# Substitutions in an antibody against a LysR-type protein

Target, an HTH lysR-type domain-containing protein from Pararhodobacter oceanensis: MNDAQRDYDIARLRTFVAIVKTGDLQAAAEQLKTSHAQVSVRLRSLEDHWGVELFKRTPSGMILTAAGAALLPKARAILAESNPNPIRKRHDPGG

Starting antibody Fv, heavy and light variable domains: VH: QVQLQESGPGLVAPSQSLSITCTVSGFSLTLYRVNWVRQPPGKGLEWLGMIGHGGSTYYNSALKSRLSISKDNSKSQVFLKMNSLHTDDTARYYCARQYTGAFDYWGQGTTVTVSS VL: DIVLTQSPASLSASVGETVTITCRASGNLKIYLAWYQQKQGKSPQLLVYYAKLLGDGVPSRFSGSGSGTQYSLKINSLQPDDFGSYYCQHFYDDQRTFGGGTKLEIK

Structure prediction before any mutation:
């Protein structure tokens, strides 16, 4: 696996987690400082790779499917490993 | 450091209106949804409603006619208004940040007593 | 609207014991259930979401299970800090209904 493929895989997982946090593709794009189109492409790429839908749309926002809920802890673990100083928090240490 | 802080009137007379402000820091109201929850003394939690990052609101169906939620993104503030108060509205009122469909960060709450 | 019924309403247990709290829904919630802990005099804290995913920093002695209409929260090896109230909450639809709570007291 080369660095370019690893960077792309990480970007897709960051996009997935941003959608989980915000519940919305446009908000995820804003948080990631990228376009809605790029967020949509990355999400579709993940769904095509796994052969499953990862989210369902509700009036109150996007929530995970069963497959998405299964992916979330794996995605978070992979993203934590790629962070040079990963931190696991129970509460934020307040400012 | 995600924080939410409620500020309210403390004591309000029956039949009047309640106004509570939730001030947030460490996240943007343009990106995250905020919910209101109350807890009467010695009793359980009751969800009141939510406001989305785009301003859409959803309310507890039993209380909808008395509730209004709004926000000011530039001030990082969310507002709860409840009309036609009765003593049963005495409670601790919380705001909480939504994480997917659950609430991952909560304010410390503010107590409102509805009494003559 | 979907109603959540928690049982028991209260429970006494000793440090080191294992306890299970249940939440029954009047309709199928699939996986869309969360659990919260509220220590005496404190704000609630997220323990579990999507029925079984642990919130950040939640010790692994907490576990959630269930699907459909029946859900459980299990607490292994109770610690002094675990005493307080526990609430389930669904997010199956646009309502965010809580169960009535379970108060866990030291025996």
């Amino acid at each position: 696996m080369n660095d370019a493929q690893r960077d792309y895989d990480i970007a897709r997982l960051r996009t997935f987690v941003a959608i989980v946090k915000t519940g919305d593709l446009q908000a995820a794009a804003e948080q990631l400082k990228t376009s809605h189109a790029q967020v949509s492409v990355r999400l579709r790429s993940l769904e095509d790779h796994w052969g499953v839908e990862l989210f369902k749309r509700t009036p109150s926002g996007m929530i995970l499917t069963a497959a998405g809920a299964a992916l979330l802890p794996k995605a978070r673990a992979i993203l934590a490993e790629s962070n040079p100083n990963p931190i696991r928090k129970r509460h934020d240490p307040g400012g | 450091q995600v924080q939410l802080q409620e500020s309210g009137p403390g004591l309000v007379a029956p039949s009047q209106s309640l106004s509570i402000t939730c001030t947030v820091s460490g996240f943007s109201l343009t990106l995250y949804r905020v919910n209101w929850v109350r807890q009467p003394p010695g009793k359980g939690l009751e969800w009141l409603g939510m406001i989305g990052h785009g301003g859409s609101t959803y309310y507890n169906s039993a209380l909808k006619s008395r509730l209004s939620i709004s926000k000011d993104n530039s001030k990082s503030q969310v507002f709860l208004k409840m009309n036609s108060l009765h003593t049963d509205d005495t409670a601790r009122y919380y705001c909480a940040r939504q994480y997917t469909g659950a609430f991952d960060y909560w304010g410390q709450g503010t107590t409102v007593t509805v009494s003559s | 609207d979907i109603v959540l019924t928690q049982s028991p309403a209260s429970l006494s247990a000793s440090v080191g014991e294992t306890v299970t709290i249940t939440c029954r829904a009047s309709g199928n919630l699939k996986i869309y259930l969360a659990w919260y802990q509220q220590k005496q005099g404190k704000s609630p804290q997220l323990l579990v979401y999507y029925a079984k995913l642990l919130g950040d920093g939640v010790p692994s002695r907490f576990s959630g299970s269930g699907s459909g209409t029946q859900y459980s929260l299990k607490i292994n090896s109770l610690q002094p800090d675990d005493f307080g109230s526990y609430y389930c909450q669904h997010f199956y639809d646009d309502q965010r209904t809580f169960g009535g709570g379970t108060k866990l007291e030291i025996k």

The site on the target includes a helical stretch from Val20 to Gln31, strands flanking the Pro59–Ser60 loop, a helix from Ala66 to Arg76, and the C-terminal tail. The heavy chain mainly faces the first stretch and the loop, and the light chain faces the strands and the later helix.

Every structure and binding outcome here is computed, and none has been measured. Residues are numbered sequentially along each chain. Each round is built on and compared with the working design, the best so far.

## Round 1: heavy-chain leucine 31 to asparagine; light-chain tyrosine 32 to glutamine and leucine 53 to tyrosine

Does this variant hold the target more tightly? Seemingly not; its predicted grip loosens greatly, and it has no reliable pose. Light-chain Tyr32 ordinarily rests on the target's Lys56 and Ile63 and hydrogen-bonds to its Leu64 backbone. Heavy-chain Leu31 covers target Ala27, Glu30 and Gln31, and light-chain Leu53 covers target Ala69 and Pro73. The amides offer less nonpolar surface, a plausible cost.

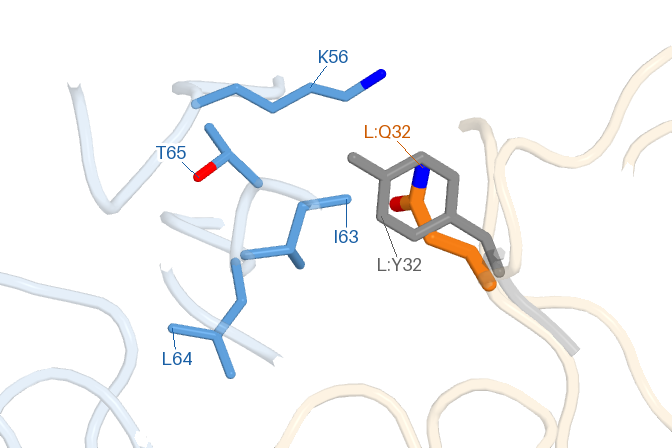
Light-chain tyrosine 32 to glutamine, laid onto the working pose near target Lys56, Ile63 and Leu64, with the old side chain gray, the new orange and the target blue. Here and below, any dashes link polar atoms that lie close in one sampled model; some don't hold up in repeat predictions, and the text doesn't count them.

## Round 2: heavy-chain tyrosine 58 to tryptophan and tyrosine 105 to glutamate; light-chain aspartate 94 to phenylalanine

Do these substitutions leave binding intact? No, they are predicted to impair it severely, and the pose becomes uncertain. Heavy-chain Tyr58 lies against the target's Pro59–Ser60 loop, which light-chain Asp94 grazes, so larger rings may crowd it. Heavy-chain Glu105 also puts an acid where tyrosine hydrogen-bonds to the target's acidic Asp92.

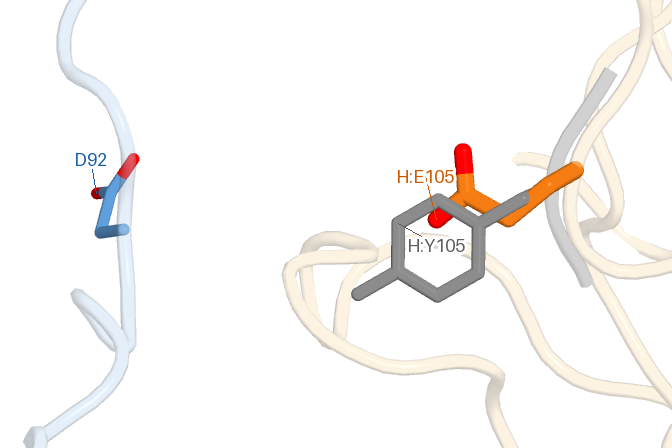
Heavy-chain tyrosine 105 to glutamate, with target Asp92.

## Round 3: light-chain tyrosine 50 to histidine and aspartate 56 to serine

Would this pair hurt binding? Yes, it is predicted to hurt badly, leaving no dependable pose. Light-chain Tyr50 covers target Leu64 and Ala69 and hydrogen-bonds to the Leu64 backbone, which the shorter histidine may not reach. Neutral serine cannot keep light-chain Asp56's salt bridge to target Arg76.

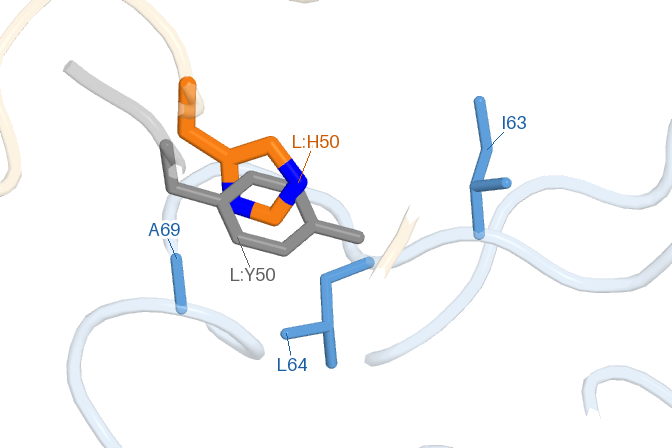
Light-chain tyrosine 50 to histidine, with target Ile63, Leu64 and Ala69.

## Round 4: heavy-chain tyrosine 99 to methionine and tyrosine 105 to glutamate; light-chain tyrosine 49 to methionine

Is this variant better, worse or the same? Far worse, by prediction. Heavy-chain Met99 keeps tyrosine's contact with target Lys21 but loses Val20, and heavy-chain Glu105 gives up the bond to target Asp92. Light-chain Met49 only brushes target Arg76, whereas tyrosine hydrogen-bonds to it and touches Leu72. Light-chain Leu53 picks up that Leu72 contact, and heavy-chain Thr100 gains a backbone bond with target Val20, apparently too little compensation.

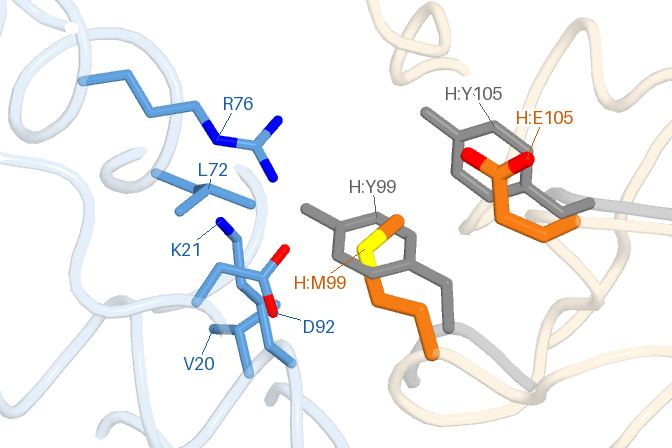
Heavy-chain tyrosine 99 to methionine and tyrosine 105 to glutamate, with target Val20, Lys21 and Asp92.

## Round 5: heavy-chain threonine 30 to lysine and threonine 100 to valine

If only gains in binding count, does this pair qualify? It doesn't; predicted binding falls steeply, with no trustworthy pose. Heavy-chain Thr30 only skims target Ala27 and Glu30, and heavy-chain Thr100 skims target Val20, Lys21 and Ile63. Such faint contacts do not explain the loss.

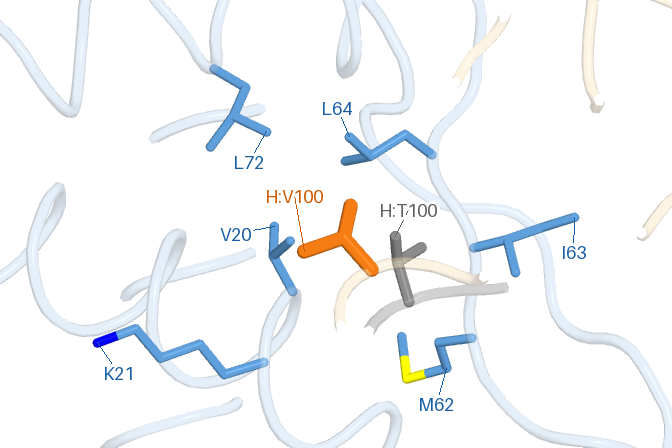
Heavy-chain threonine 100 to valine, laid onto the working pose near target Val20, Lys21 and Ile63.

## Round 6: heavy-chain tyrosine 58 to histidine; light-chain tyrosine 50 to asparagine and aspartate 56 to tyrosine

Does this variant grip more tightly? Seemingly not; the modelled hold is far weaker and its placement unsure. Smaller polar side chains replace the rings against target Pro59 and Leu64, and the charge paired with target Arg76 disappears. Any of these could contribute.

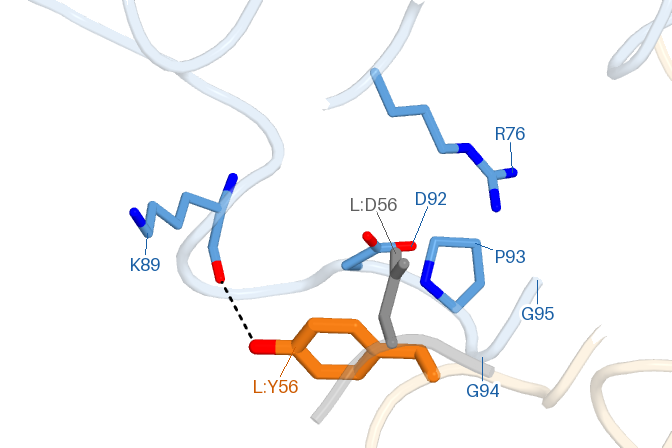
Light-chain aspartate 56 to tyrosine, with target Arg76 and tail residues including Lys89 and Asp92.

## Round 7: heavy-chain arginine 33 to tyrosine and tyrosine 58 to threonine

Does binding survive intact? No, it is predicted to weaken. Heavy-chain Arg33 hydrogen-bonds to the backbone of target Thr22 and Ser60; tyrosine keeps only the Ser60 bond and adds packing there. Heavy-chain Thr58 loses steady contact with the target loop, probably because it is too short. Elsewhere, heavy-chain Thr100 settles against target Val20, while heavy-chain Tyr32 loses its bond to target Gln31.

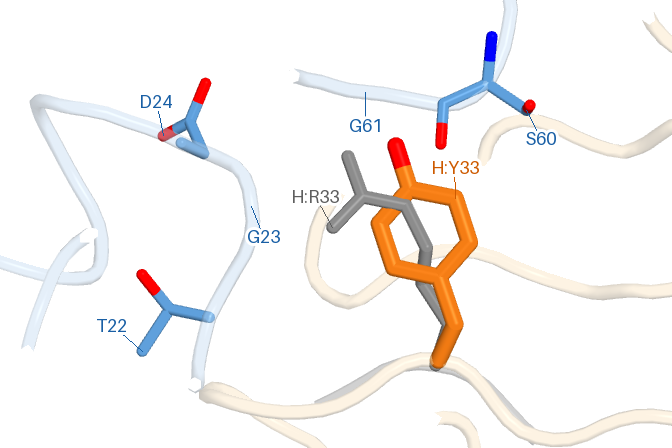
Heavy-chain arginine 33 to tyrosine, with target Thr22, Gly23 and Ser60.

## Round 8: heavy-chain tyrosine 32 to glutamine; light-chain tyrosine 50 to phenylalanine

Would these substitutions hurt? Yes, the predicted loss is large, and no firm pose emerges. Heavy-chain Tyr32 lies on target Lys21 and bonds to Gln31, contacts glutamine may not reproduce. Light-chain Phe50 keeps a ring but lacks the hydroxyl that presumably bonds to the target's Leu64 backbone.

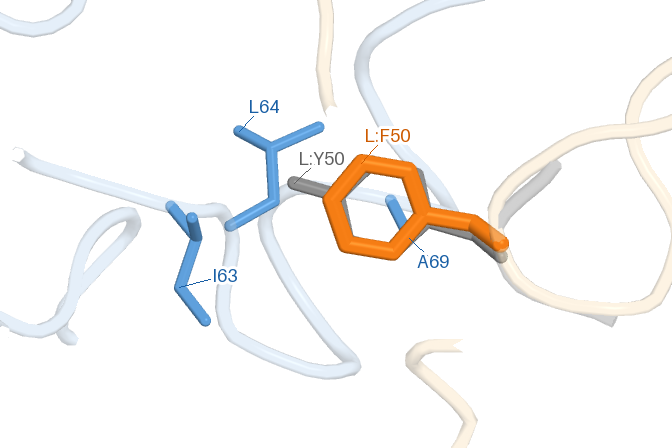
Light-chain tyrosine 50 to phenylalanine, laid onto the working pose near target Ile63, Leu64 and Ala69.

## Round 9: heavy-chain histidine 53 to phenylalanine; light-chain isoleucine 31 to valine and tyrosine 50 to phenylalanine

Better, worse or the same? Much worse in the prediction, with an unresolved pose. Heavy-chain Phe53 removes polarity beside target Asp24 and Ala27, and light-chain Val31 shortens the side chain against target Ala66. Light-chain Phe50 recurs from round 8, which casts suspicion on the missing hydroxyl without isolating it.

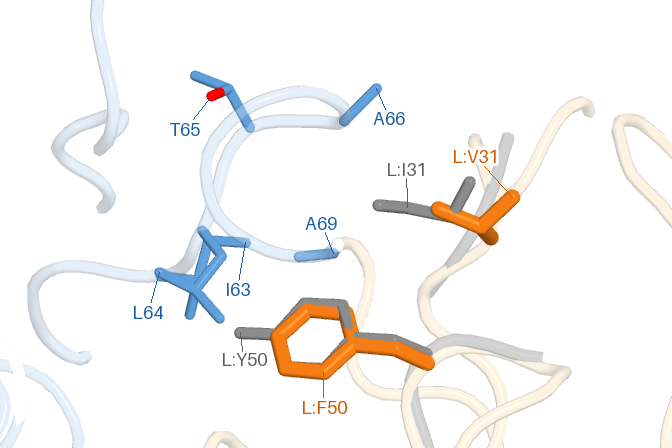
Light-chain tyrosine 50 to phenylalanine and isoleucine 31 to valine, laid onto the working pose near target Leu64, Ala66 and Ala69.

## Round 10: heavy-chain threonine 100 to arginine; light-chain tyrosine 32 to arginine and leucine 53 to glycine

Does this set qualify as an improvement? It doesn't; computed binding drops sharply, and the pose is unreliable. Light-chain Arg32 brings positive charge toward target Lys56, and heavy-chain Arg100 may be too bulky beside target Val20 and Ile63. Light-chain Gly53 has no side chain to cover target Ala69 and Pro73.

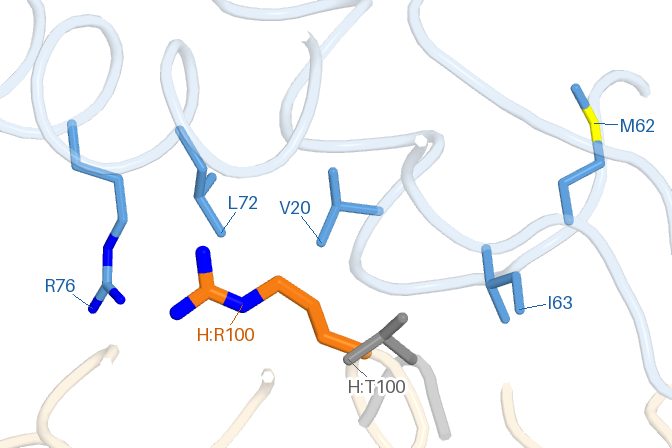
Heavy-chain threonine 100 to arginine, laid onto the working pose near target Val20, Ile63 and Leu72.

## Round 11: heavy-chain tyrosine 58 to arginine and tyrosine 105 to arginine; light-chain aspartate 94 to valine

Does this variant hold on more firmly? Seemingly not; its predicted hold slackens greatly, without a settled pose. Heavy-chain Arg105 could in principle pair with target Asp92. However, heavy-chain Arg58 removes the ring against target Pro59, and light-chain Val94 removes a polar group near target Ser60.

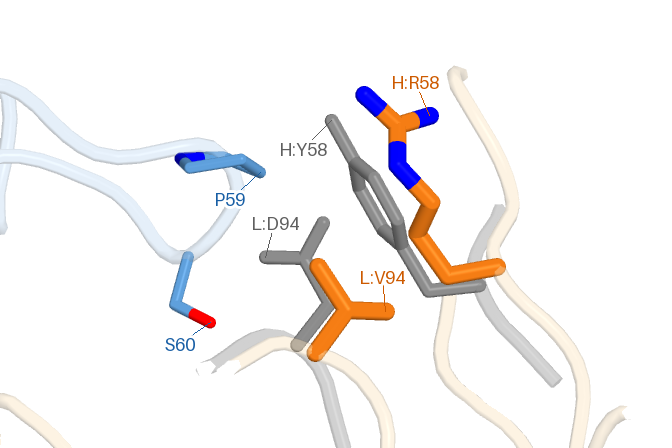
Heavy-chain tyrosine 58 to arginine and light-chain aspartate 94 to valine, with target Pro59 and Ser60.

## Round 12: heavy-chain arginine 33 to tryptophan; light-chain phenylalanine 91 to arginine

Is binding left intact? No, it is predicted to suffer greatly, and the placement is doubtful. Rigid tryptophan may not fit where heavy-chain Arg33 reaches target Thr22 and Ser60. Light-chain Arg91 places a charge where phenylalanine brushes the target's nonpolar Ile63.

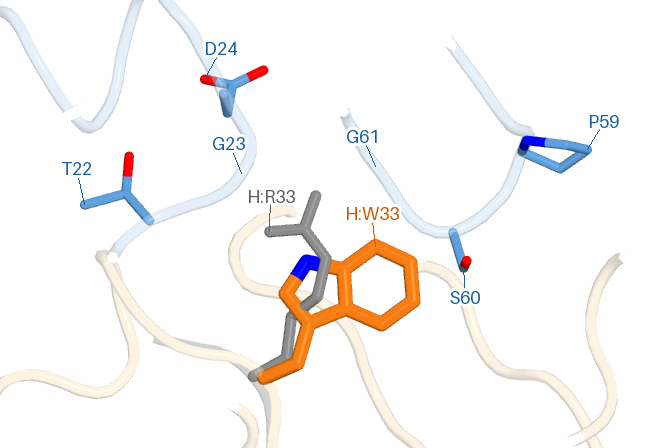
Heavy-chain arginine 33 to tryptophan, laid onto the working pose near target Thr22, Gly23 and Ser60.

## Round 13: heavy-chain tyrosine 58 to serine and tyrosine 105 to phenylalanine; light-chain phenylalanine 91 to isoleucine

Would this set harm binding? Yes, severely, by prediction, and no clear pose remains. Heavy-chain Ser58 is probably too small to cover the target's Pro59–Ser60 loop. Heavy-chain Phe105 cannot keep tyrosine's bond to target Asp92, and light-chain Ile91 changes the shape beside target Ile63.

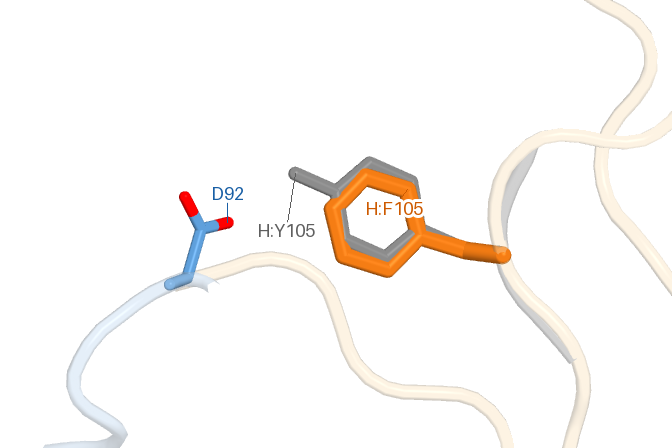
Heavy-chain tyrosine 105 to phenylalanine, laid onto the working pose near target Asp92.

## Round 14: light-chain tyrosine 32 to asparagine and leucine 53 to methionine

How does this variant compare? It is predicted to be far worse, with no convincing pose. Methionine is a mild change against target Ala69 and Pro73. Asparagine seems the likelier problem, lacking light-chain Tyr32's broad face for target Lys56 and Ile63 and its reach to Leu64.

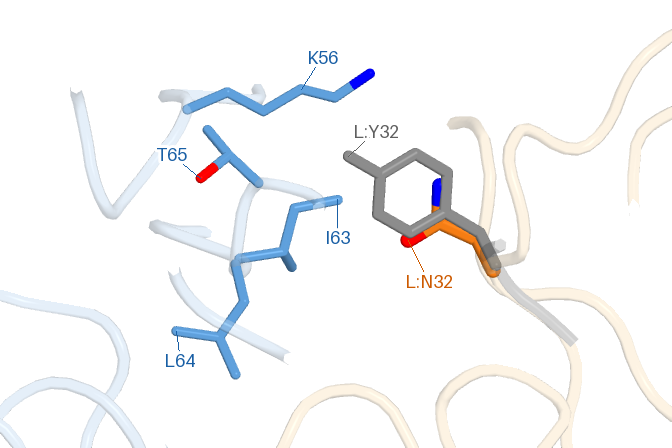
Light-chain tyrosine 32 to asparagine, laid onto the working pose near target Lys56, Ile63 and Leu64.

## Round 15: heavy-chain tyrosine 105 to aspartate; light-chain tyrosine 49 to arginine and aspartate 56 to tyrosine

Does this set earn a place by improving binding? It doesn't; predicted binding plunges, and the pose is uncertain. Target Arg76 loses its acidic partner, and its hydrogen-bonding tyrosine becomes another arginine. Heavy-chain Asp105 likewise risks repelling target Asp92.

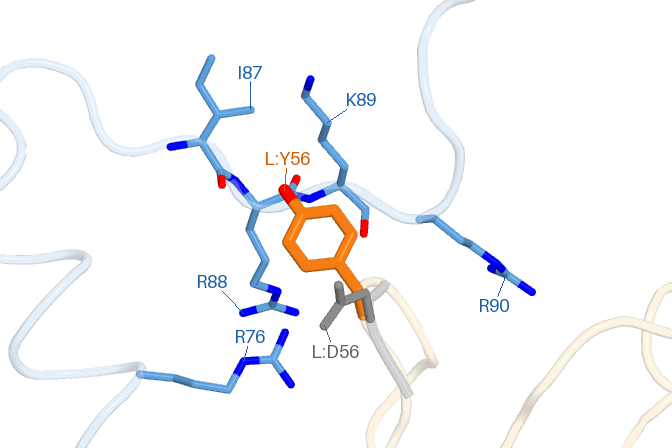
Light-chain aspartate 56 to tyrosine, laid onto the working pose near target Arg76, Arg88 and Arg90.

## Round 16: heavy-chain arginine 33 to methionine and tyrosine 58 to phenylalanine

Does this variant hold the target more tightly? Seemingly yes; predicted binding improves, and both substitutions enter the working design. Heavy-chain Met33 trades arginine's backbone bonds for packing on target Ser60, while heavy-chain His53 takes up bonding to the target's Thr22 backbone. Heavy-chain Phe58 loses the bond to target Pro59 but still covers the loop.

As in round 7, heavy-chain Thr100 gains packing on target Val20 and heavy-chain Tyr32 loses its bond to target Gln31, so those shifts do not explain the difference. Keeping the ring while shedding a partly buried charge may.

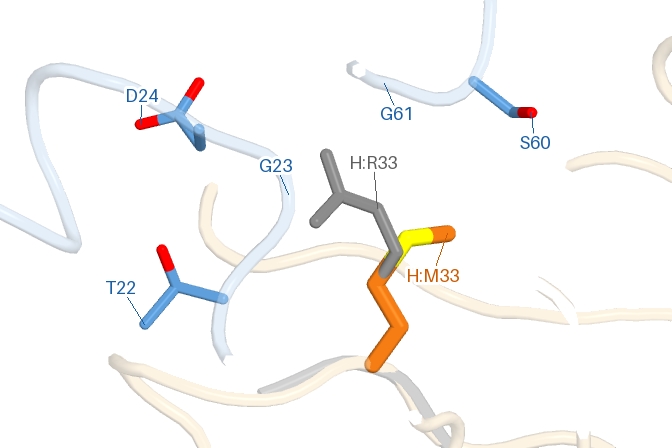
Heavy-chain arginine 33 to methionine, with target Thr22, Gly23 and Ser60.

## Round 17: heavy-chain glycine 52 to lysine, threonine 100 to serine and alanine 102 to valine

Do these substitutions leave binding intact? Yes, and they are predicted to improve it, so all are carried forward. Where glycine has no steady contact, heavy-chain Lys52 reaches the target loop, bonding to the Pro59 backbone and lying against Ser60. Heavy-chain Ser100 keeps the packing on target Val20 and adds a backbone-to-backbone bond, perhaps because it is smaller. Position 102 has no steady contact before or after.

Target Ser60 also gains packing from heavy-chain Met50 and a backbone bond from light-chain Asp94, and heavy-chain Tyr32 bonds to target Gln31 again. No single substitution can be credited.

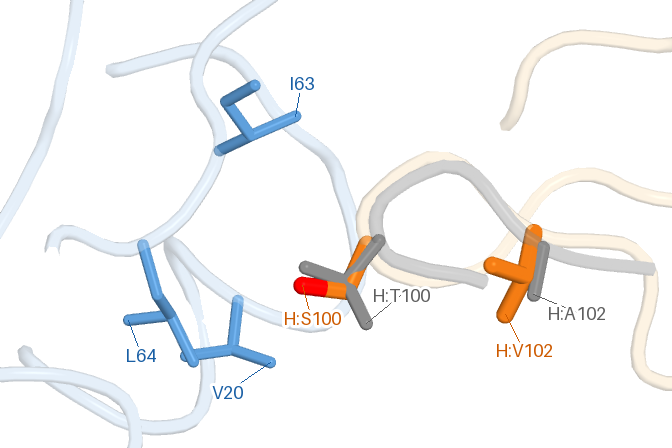
Heavy-chain threonine 100 to serine and alanine 102 to valine, with target Val20, Ile63 and Leu64.

## Round 18: heavy-chain tyrosine 32 to serine and tyrosine 105 to phenylalanine

Would this pair hurt binding? No, the prediction shows little effect, and the working design stays. Heavy-chain Ser32 loses tyrosine's contacts with target Lys21 and Gln31. Heavy-chain Tyr105 by now rests on target Pro93, a contact phenylalanine drops, and heavy-chain Arg97 comes near the like-charged target Lys21. The contacts do not explain the tolerance, but these tyrosines appear dispensable in this design.

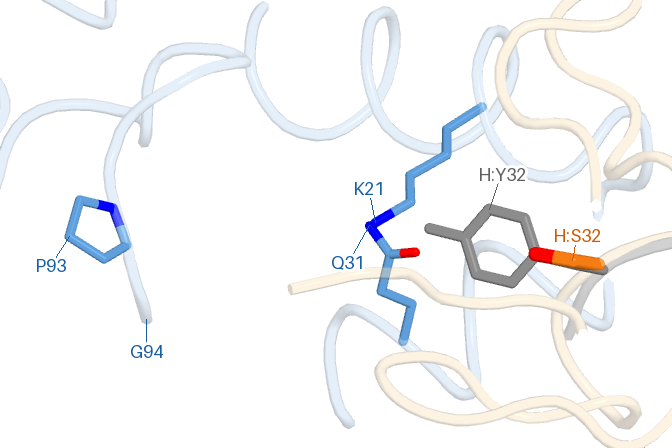
Heavy-chain tyrosine 32 to serine, with target Lys21, Gln31 and Pro93.

## What the target wants from a binder

The best design is that of round 17, with heavy-chain Met33, Lys52, Phe58, Ser100 and Val102 and an unchanged light chain. It is predicted to bind far better than the start, through a confidently modelled interface.

Its sequence: VH: QVQLQESGPGLVAPSQSLSITCTVSGFSLTLYMVNWVRQPPGKGLEWLGMIKHGGSTFYNSALKSRLSISKDNSKSQVFLKMNSLHTDDTARYYCARQYSGVFDYWGQGTTVTVSS VL: DIVLTQSPASLSASVGETVTITCRASGNLKIYLAWYQQKQGKSPQLLVYYAKLLGDGVPSRFSGSGSGTQYSLKINSLQPDDFGSYYCQHFYDDQRTFGGGTKLEIK

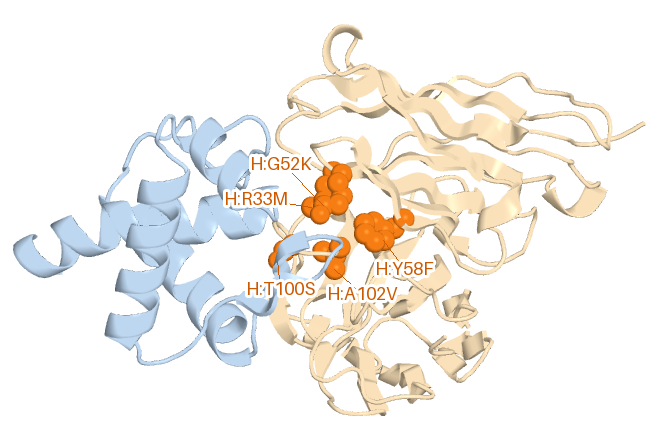
The whole final complex, with the target pale blue, the binder pale orange and the substituted side chains as orange spheres.

Around the target's Pro59–Ser60 loop, the predictions favor a phenyl ring at heavy-chain 58, a flexible nonpolar side chain at 33 and a long hydrogen-bond donor at 52, with light-chain Asp94 and Arg96 bonding to Ser60. Along the target's first helical stretch, they favor a small residue at heavy-chain 100 beside Val20, with heavy-chain Leu31, His53 and Tyr99 retained.

On the light chain, they favor tyrosines at 32 and 50, which combine packing with bonds to the target's Leu64 backbone. They also favor keeping Tyr49 and Leu53 against the target's later helix and an acid at 56 opposite target Arg76.

The predictions argue against replacing those light-chain tyrosines, putting small or polar residues or tryptophan at heavy-chain 58, and bringing positive charge toward target Lys56 or Arg76. Since every round combines substitutions, these preferences are inferred from patterns across variants.